# Design review: a minibinder for a Burkholderiaceae acyl carrier protein

The target is an acyl carrier protein from Burkholderiaceae.

Target sequence: MADREFIDAFAALLEVPAERITDSFVMAEEAVWDSLAFLSTIALIDTHYQRVVDPVAIQSVVTFGELKRLIHAVEV

Starting binder: TEEILRVIKEQFKKKIEKLKKAGMSEDFIDTLEEYLELFDEVAKTEEVQEEVEEIAEENPGDEEQAIKEARFVAFMYVIEYRRRLQ

Predicted structure:
Amino acid sequence: MADREFIDAFAALLEVPAERITDSFVMAEEAVWDSLAFLSTIALIDTHYQRVVDPVAIQSVVTFGELKRLIHAVEV
Amino acid sequence: TEEILRVIKEQFKKKIEKLKKAGMSEDFIDTLEEYLELFDEVAKTEEVQEEVEEIAEENPGDEEQAIKEARFVAFMYVIEYRRRLQ
Repeated sequence: MADREFIDAFAALLEVPAERITDSFVMAEEAVWDSLAFLSTIALIDTHYQRVVDPVAIQSVVTFGELKRLIHAVEV
Repeated sequence: TEEILRVIKEQFKKKIEKLKKAGMSEDFIDTLEEYLELFDEVAKTEEVQEEVEEIAEENPGDEEQAIKEARFVAFMYVIEYRRRLQ
């Protein structure tokens, strides 16, 4: 599945090594994390998974593991 | 105000250019440019202009903070609009 490709792109977006994008990774602790990074993340999900996640729901996401659950909430 | 929204648009355009130079895929950049077009549309709405005006009034003398708050709010409208198109 394309999760590895998403992880690589997300790491590039945040300017961090892909190895840091683990389930416990906290996006908001990164210096680059602002509303532009937030919007870019949603656009990346849109591009990669063809889904626009609920922005209200994503505001309560803290870790990458939680983000993955939100992205895949309706998928088997 | 319109000036705040204009600054936000310029910041968004600069982010897109930075991501292009970083080698992000054309499909991703195209999606971001679609979001930029939606930003132009939502920025014209009464709802966004009223919220941005409130933010400016709540942050007198602190334009940087007003821009940061308004940007997040405007981007929330962009995302909702995109969701409705799907």

All structures and outcomes here are computed, with each change judged from a predicted interface rather than measured.

## Around target Leu36 and Leu39

Round 1 makes F12I + Y35Q + E80D and ranks lower than the starting design. Binder Phe12 rests on target Leu36 and Leu39, whereas isoleucine only grazes Leu36. Gln35 keeps the tyrosine's contact with target Leu39 but loses Ala43 and the hydrogen bond to Asp46. Asp80 withdraws a negative charge from near target Asp54, but any benefit is probably outweighed by the loss of aromatic packing.

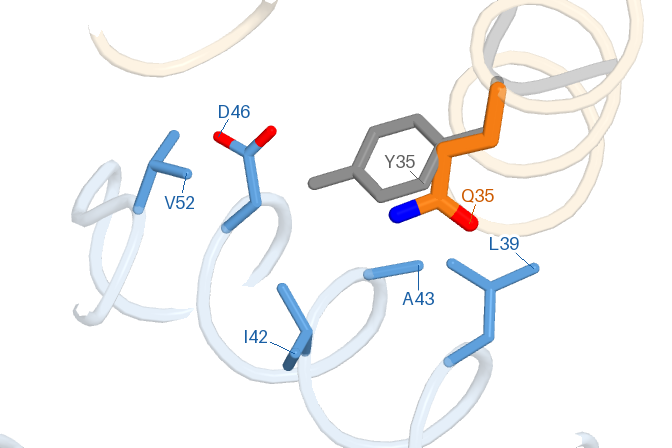
Y35Q near target Leu39, Ala43 and Asp46, with the old side chain gray, the new one orange and target residues blue. Here and below, any dashes link polar atoms that lie close in one sampled model; the description keeps to bonds found in a majority of the models.

In round 2, Q11F + R71K + R82N also ranks below the start. Binder Arg71 forms a salt bridge with target Asp34, hydrogen-bonds to Ser35 and touches Leu36; lysine retains only packing against Ser35. The short, neutral Asn82 gives up a salt bridge to target Asp46. Position 11 skims target Leu36 either way, so the missing charge pairs are the likelier cause.

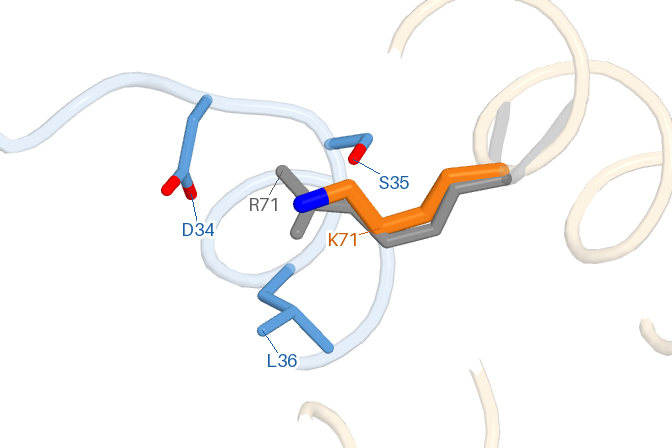
R71K beside target Asp34, Ser35 and Leu36.

Round 3, K15H + D27E + E34L, ranks higher and becomes the current lead. Binder Lys15 simply lies against target Leu36. Histidine, whose ring can both donate and accept hydrogen bonds, keeps that contact and bonds to the Leu36 backbone and to Ser40. Binder position 27 still only brushes target Thr47, and position 34 makes no stable contact. His15 is a plausible source of the gain, though it is not tested alone.

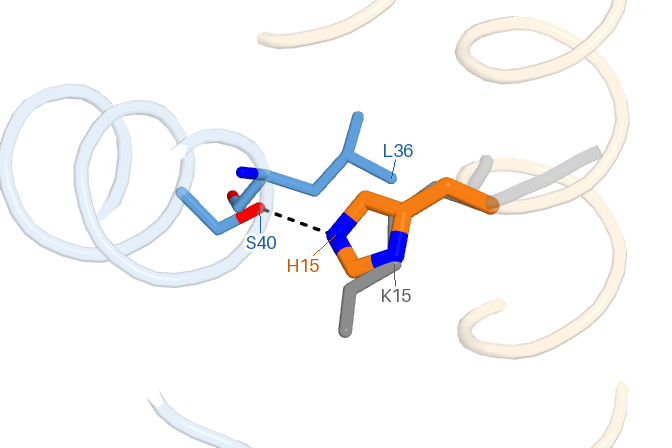
K15H with target Leu36 and Ser40.

L19Y + F75L + Q86I ranks lower in round 4. Binder Tyr19 keeps target Leu13 and adds a hydrogen bond to Ser40. Leu75 meets the same target residues as phenylalanine (Ser35, Leu36 and Leu39), and Ile86 stays on target Val52. These contacts do not account for the drop.

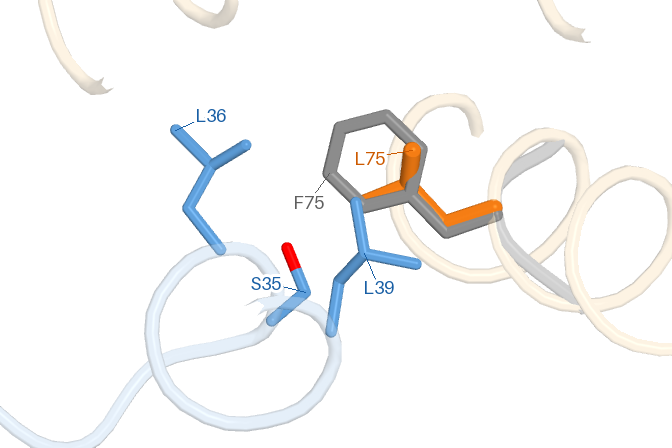
F75L against target Ser35, Leu36 and Leu39.

## The binder's N-terminus

Round 5 tests E3G alone, which ranks higher and is carried forward. Neither glutamate nor glycine at binder position 3 makes lasting contact with the target. Elsewhere, binder Leu32 now reaches target Ser40. The effect seems indirect, perhaps a small shift in how the helices sit.

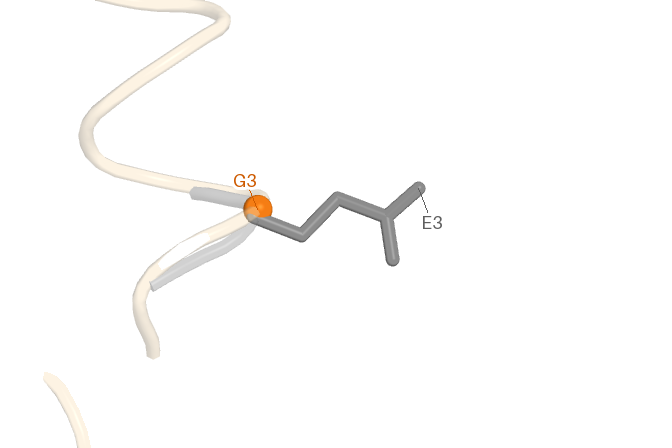
E3G, with no target residue near enough to draw.

## From target Phe38 to Pro55

With Y35E + F72Y + R83F, round 6 ranks below the current lead. Binder Glu35 loses target Ala43 and the bond to Asp46, an acid likely to repel it. Tyr72 keeps target Ser35 but leaves Phe38 and Gln59. Phe83 spreads across target Val52 through Pro55, giving up arginine's salt bridge to Asp54 and hydrogen bond to the Val52 backbone. Binder His15 and Thr31 also lose hydrogen bonds, so blame is hard to place.

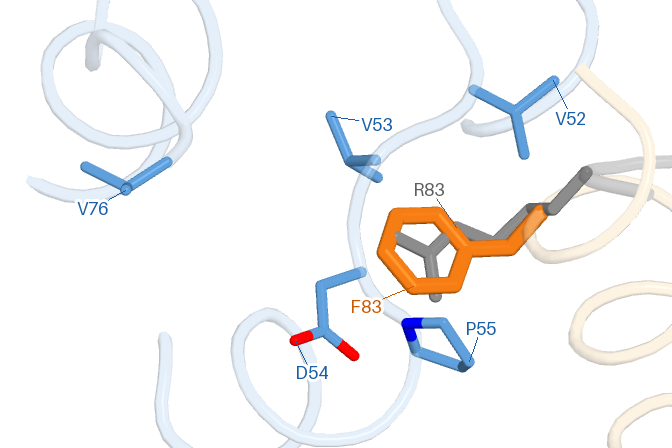
R83F beside target Val52, Val53, Asp54 and Pro55.

Round 7 brings E27Q + F72L + I79Y, and the design ranks lower. Binder Leu72, like the earlier tyrosine, holds only target Ser35, and binder Met76 slips off Phe38 too. Tyr79 keeps isoleucine's partners, target Phe38, Leu39, Ile42 and Pro55, while Gln27 remains marginal. Poorer coverage of Phe38 may be responsible, as may a bulky polar ring in a hydrophobic site.

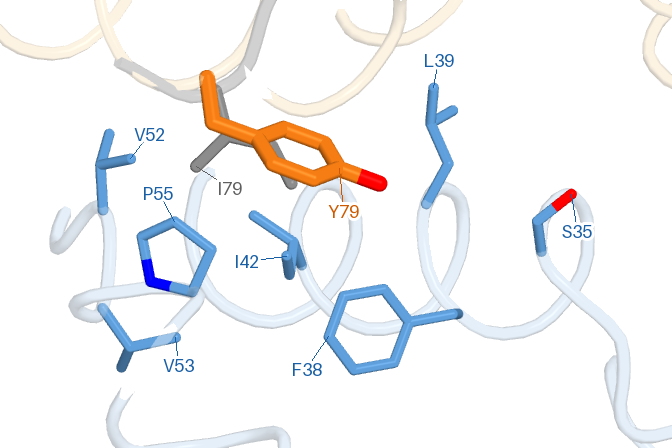
I79Y among target Phe38, Leu39, Ile42 and Pro55.

R71H + R82W + Q86M, in round 8, ranks far lower. Binder His71 and Trp82 still hydrogen-bond to target Ser35 and Asp46 respectively, but the salt bridges to Asp34 and Asp46 are gone. Met86 stays on target Val52, while packing thins at Phe38, Ser40 and Gln59. Together with round 2, this suggests that neutral hydrogen bonds cannot replace the arginines' charge pairs, although both rounds change the two at once.

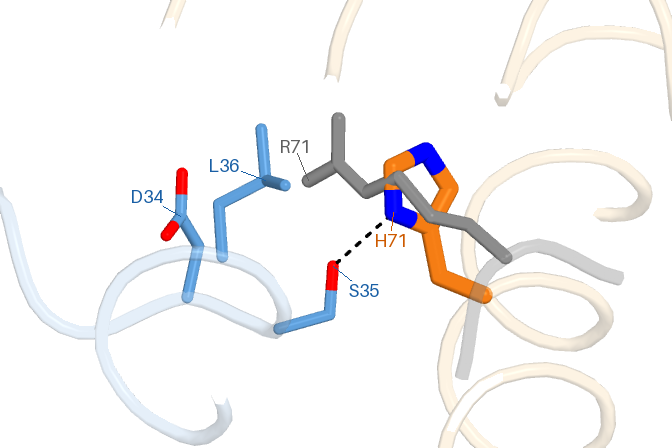
R71H near target Asp34, Ser35 and Leu36.

Round 9 combines Y35H + M76D + R83F and ranks lower. Binder His35 preserves packing on target Leu39 and Ala43 but not the bond to Asp46. Asp76 abandons methionine's partners, target Phe38 and Pro55, a nonpolar surface ill suited to a carboxylate. Binder Phe72 loses Ser35 and Phe38 as well, and Phe83 again trades polar bonds for packing. Uncovering the Phe38 patch is a likely cost.

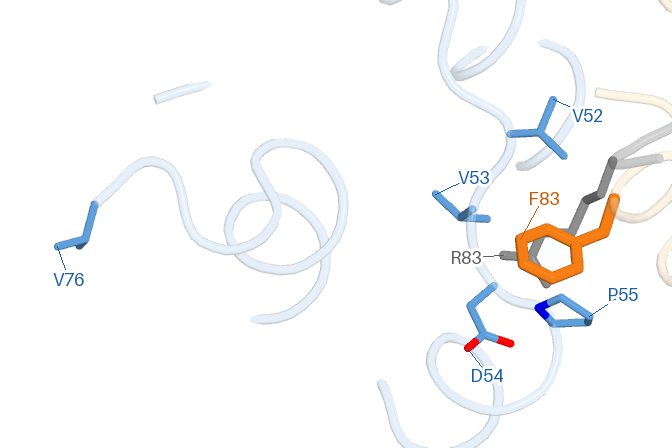
R83F alongside target Val52, Val53, Asp54 and Pro55.

For round 10, T31L + R82K + R83I ranks beneath the current lead. Lacking a hydroxyl, binder Leu31 cannot hydrogen-bond to target Thr47. Lys82 keeps the salt bridge to target Asp46 but loses Val52, and Ile83 touches only Val52. Binder Tyr35 also loses its bond to Asp46. Keeping the charge at 82 is apparently not enough when the surrounding contacts go.

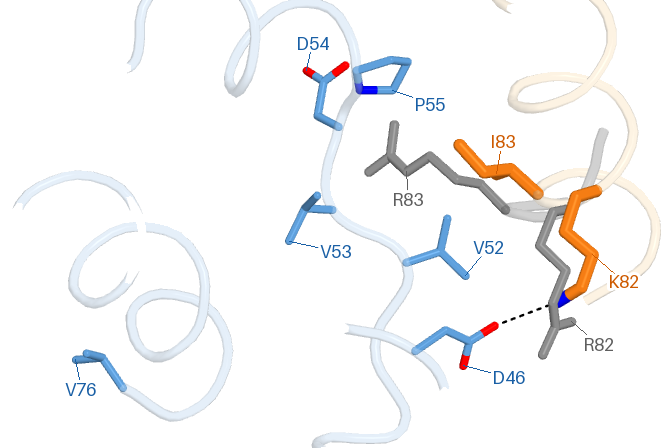
R83I + R82K near target Asp46, Val52 and Asp54.

## Binder helix 4 and the patch at target Leu13

Round 11, T1P + E63P + F75L, ranks higher and takes over as the current lead. Binder positions 1 and 63 have no persistent target contact before or after, and Leu75 covers target Ser35, Leu36 and Leu39 as phenylalanine does. The contacts leave the gain unexplained. Since F75L also appears in round 4, that loss may stem from L19Y or Q86I.

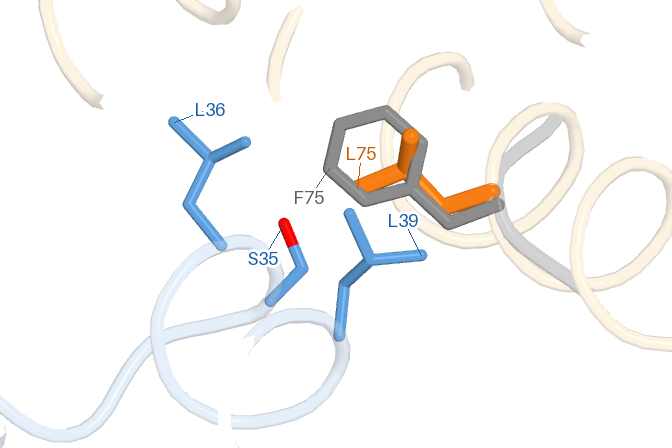
F75L facing target Ser35, Leu36 and Leu39.

In round 12, K13E + L19K + R83M ranks about level and is not kept. Binder Lys19 still packs on target Leu13, adding a hydrogen bond to its backbone and a salt bridge to Glu15. Binder Arg83 only packs on target Val52 and Asp54 in the current lead; methionine does likewise and adds Pro55. Binder Glu13 makes no regular contact. His15 loses its bond to the target Leu36 backbone, which may offset the additions.

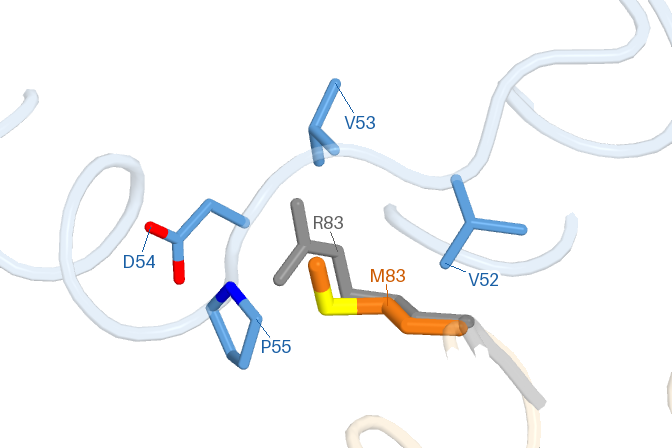
R83M by target Val52, Asp54 and Pro55.

M24D + F28N + R83A ranks much lower in round 13. Binder Met24 covers target Ala9 and Ala12, whereas aspartate disengages. Phe28 spans target Ser40, Ala43 and Leu44; asparagine keeps only Leu44 of these, though it gains a hydrogen bond to Thr47. Ala83 retains just target Val52. The likeliest reading is that small polar residues cannot substitute for hydrophobic cover here.

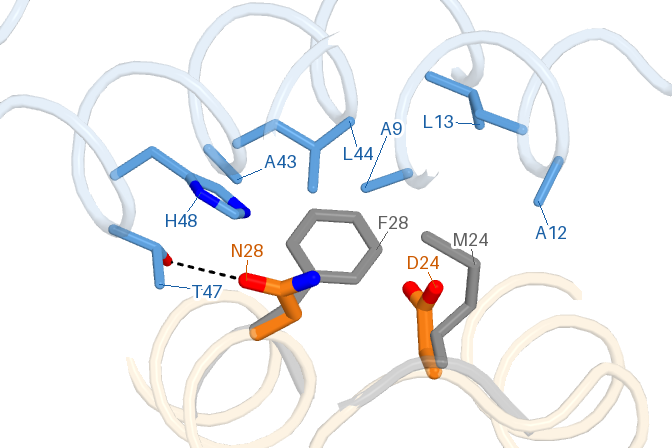
F28N + M24D near target Ala9, Ala12, Ala43, Leu44 and Thr47.

Round 14 isolates R83F, which ranks about the same, so arginine stays. The ring adds target Val53 and Pro55 to Val52 and Asp54, while binder Met76 loses Pro55 and takes over Gln59 from Phe72. Position 83 evidently needs no charge in this lead. That points toward the accompanying changes in rounds 6 and 9, although those start from an earlier design.

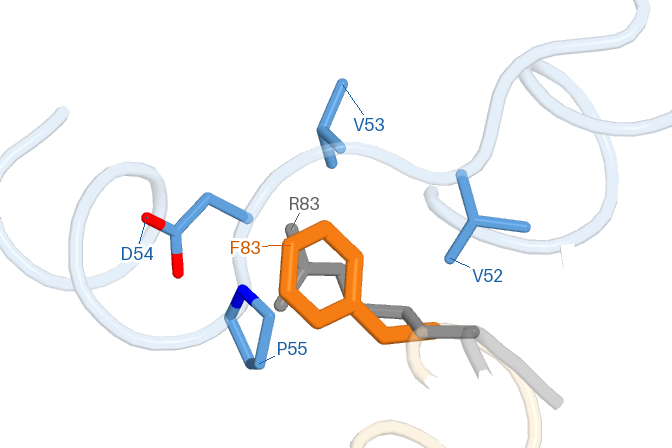
R83F over target Val52, Val53, Asp54 and Pro55.

Round 15 tries F28M + L75Y + R83E and ranks lower. Binder Met28 and Tyr75 keep their predecessors' target partners. Glu83 leaves target Asp54 and scarcely reaches Val52, consistent with repulsion between acids. Binder His15 loses its bond to the Leu36 backbone and Leu32 comes off Ser40, so the cost may be shared.

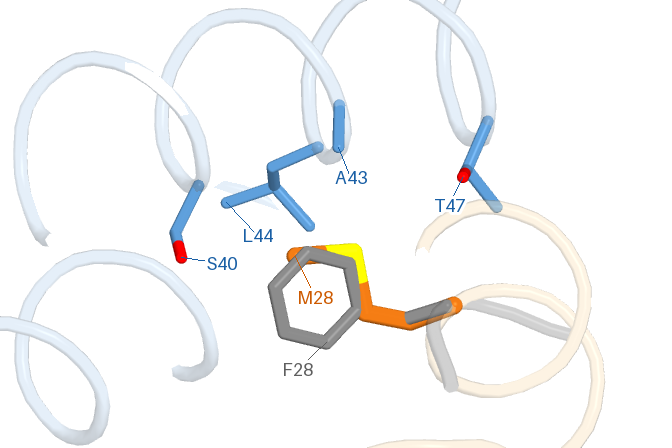
F28M against target Ser40, Ala43 and Leu44.

Reverting with P63E in round 16 leaves the ranking essentially unchanged, and proline is retained. Neither residue at binder position 63 engages the target. The gain in round 11 therefore more probably comes from T1P, F75L or both.

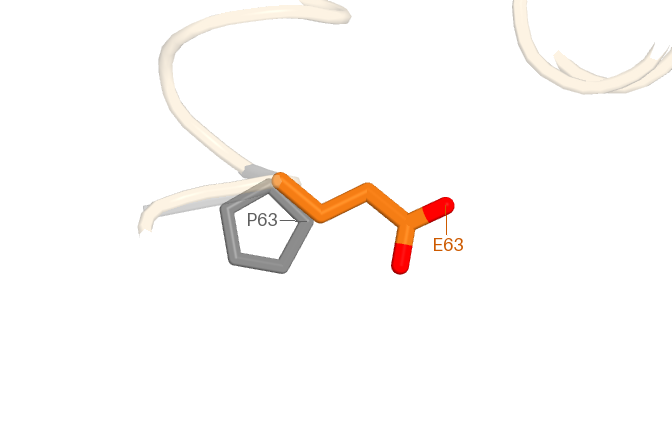
P63E, with no target residue within drawing range.

## The resulting design

The best design is that of round 11, carrying T1P + E3G + K15H + D27E + E34L + E63P + F75L. It ranks far higher than the start, and its interface is predicted with confidence.

Final binder: PEGILRVIKEQFKKHIEKLKKAGMSEEFIDTLELYLELFDEVAKTEEVQEEVEEIAEENPGDPEQAIKEARFVALMYVIEYRRRLQ

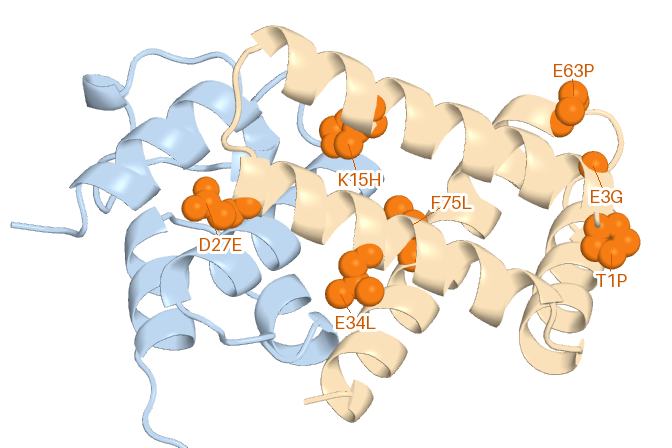
The whole final complex, with the target pale blue, the binder pale orange and side chains that differ from the start as orange spheres.

## What this target wants

The predictions favor broad hydrophobic cover of the target helix from Ser35 to Thr47, though most evidence comes from combined changes. Binder Phe12 and leucine or phenylalanine at 75 cover target Leu36 and Leu39. Met76 and Ile79 cover Phe38 and Pro55, with Phe72 alongside, while Phe28 covers Ala43 and Leu44, and Met24 extends to Ala9 and Ala12.

Around this core, they favor arginines at binder 71 and 82, paired with target Asp34 and Asp46. Hydrogen bonds come from binder His15 to the Leu36 backbone and Ser40, from Thr31 to Thr47, and from Tyr35 to Asp46. Binder position 83 accepts large side chains, whether arginine, phenylalanine or methionine, and glycine at 3 helps without touching the target.

The predictions argue against acids at binder 24, 35, 76 or 83, against shrinking the aromatic residues at 12, 28, 35 and 72, and against trading the salt bridges or hydrophobic cover for neutral hydrogen bonds.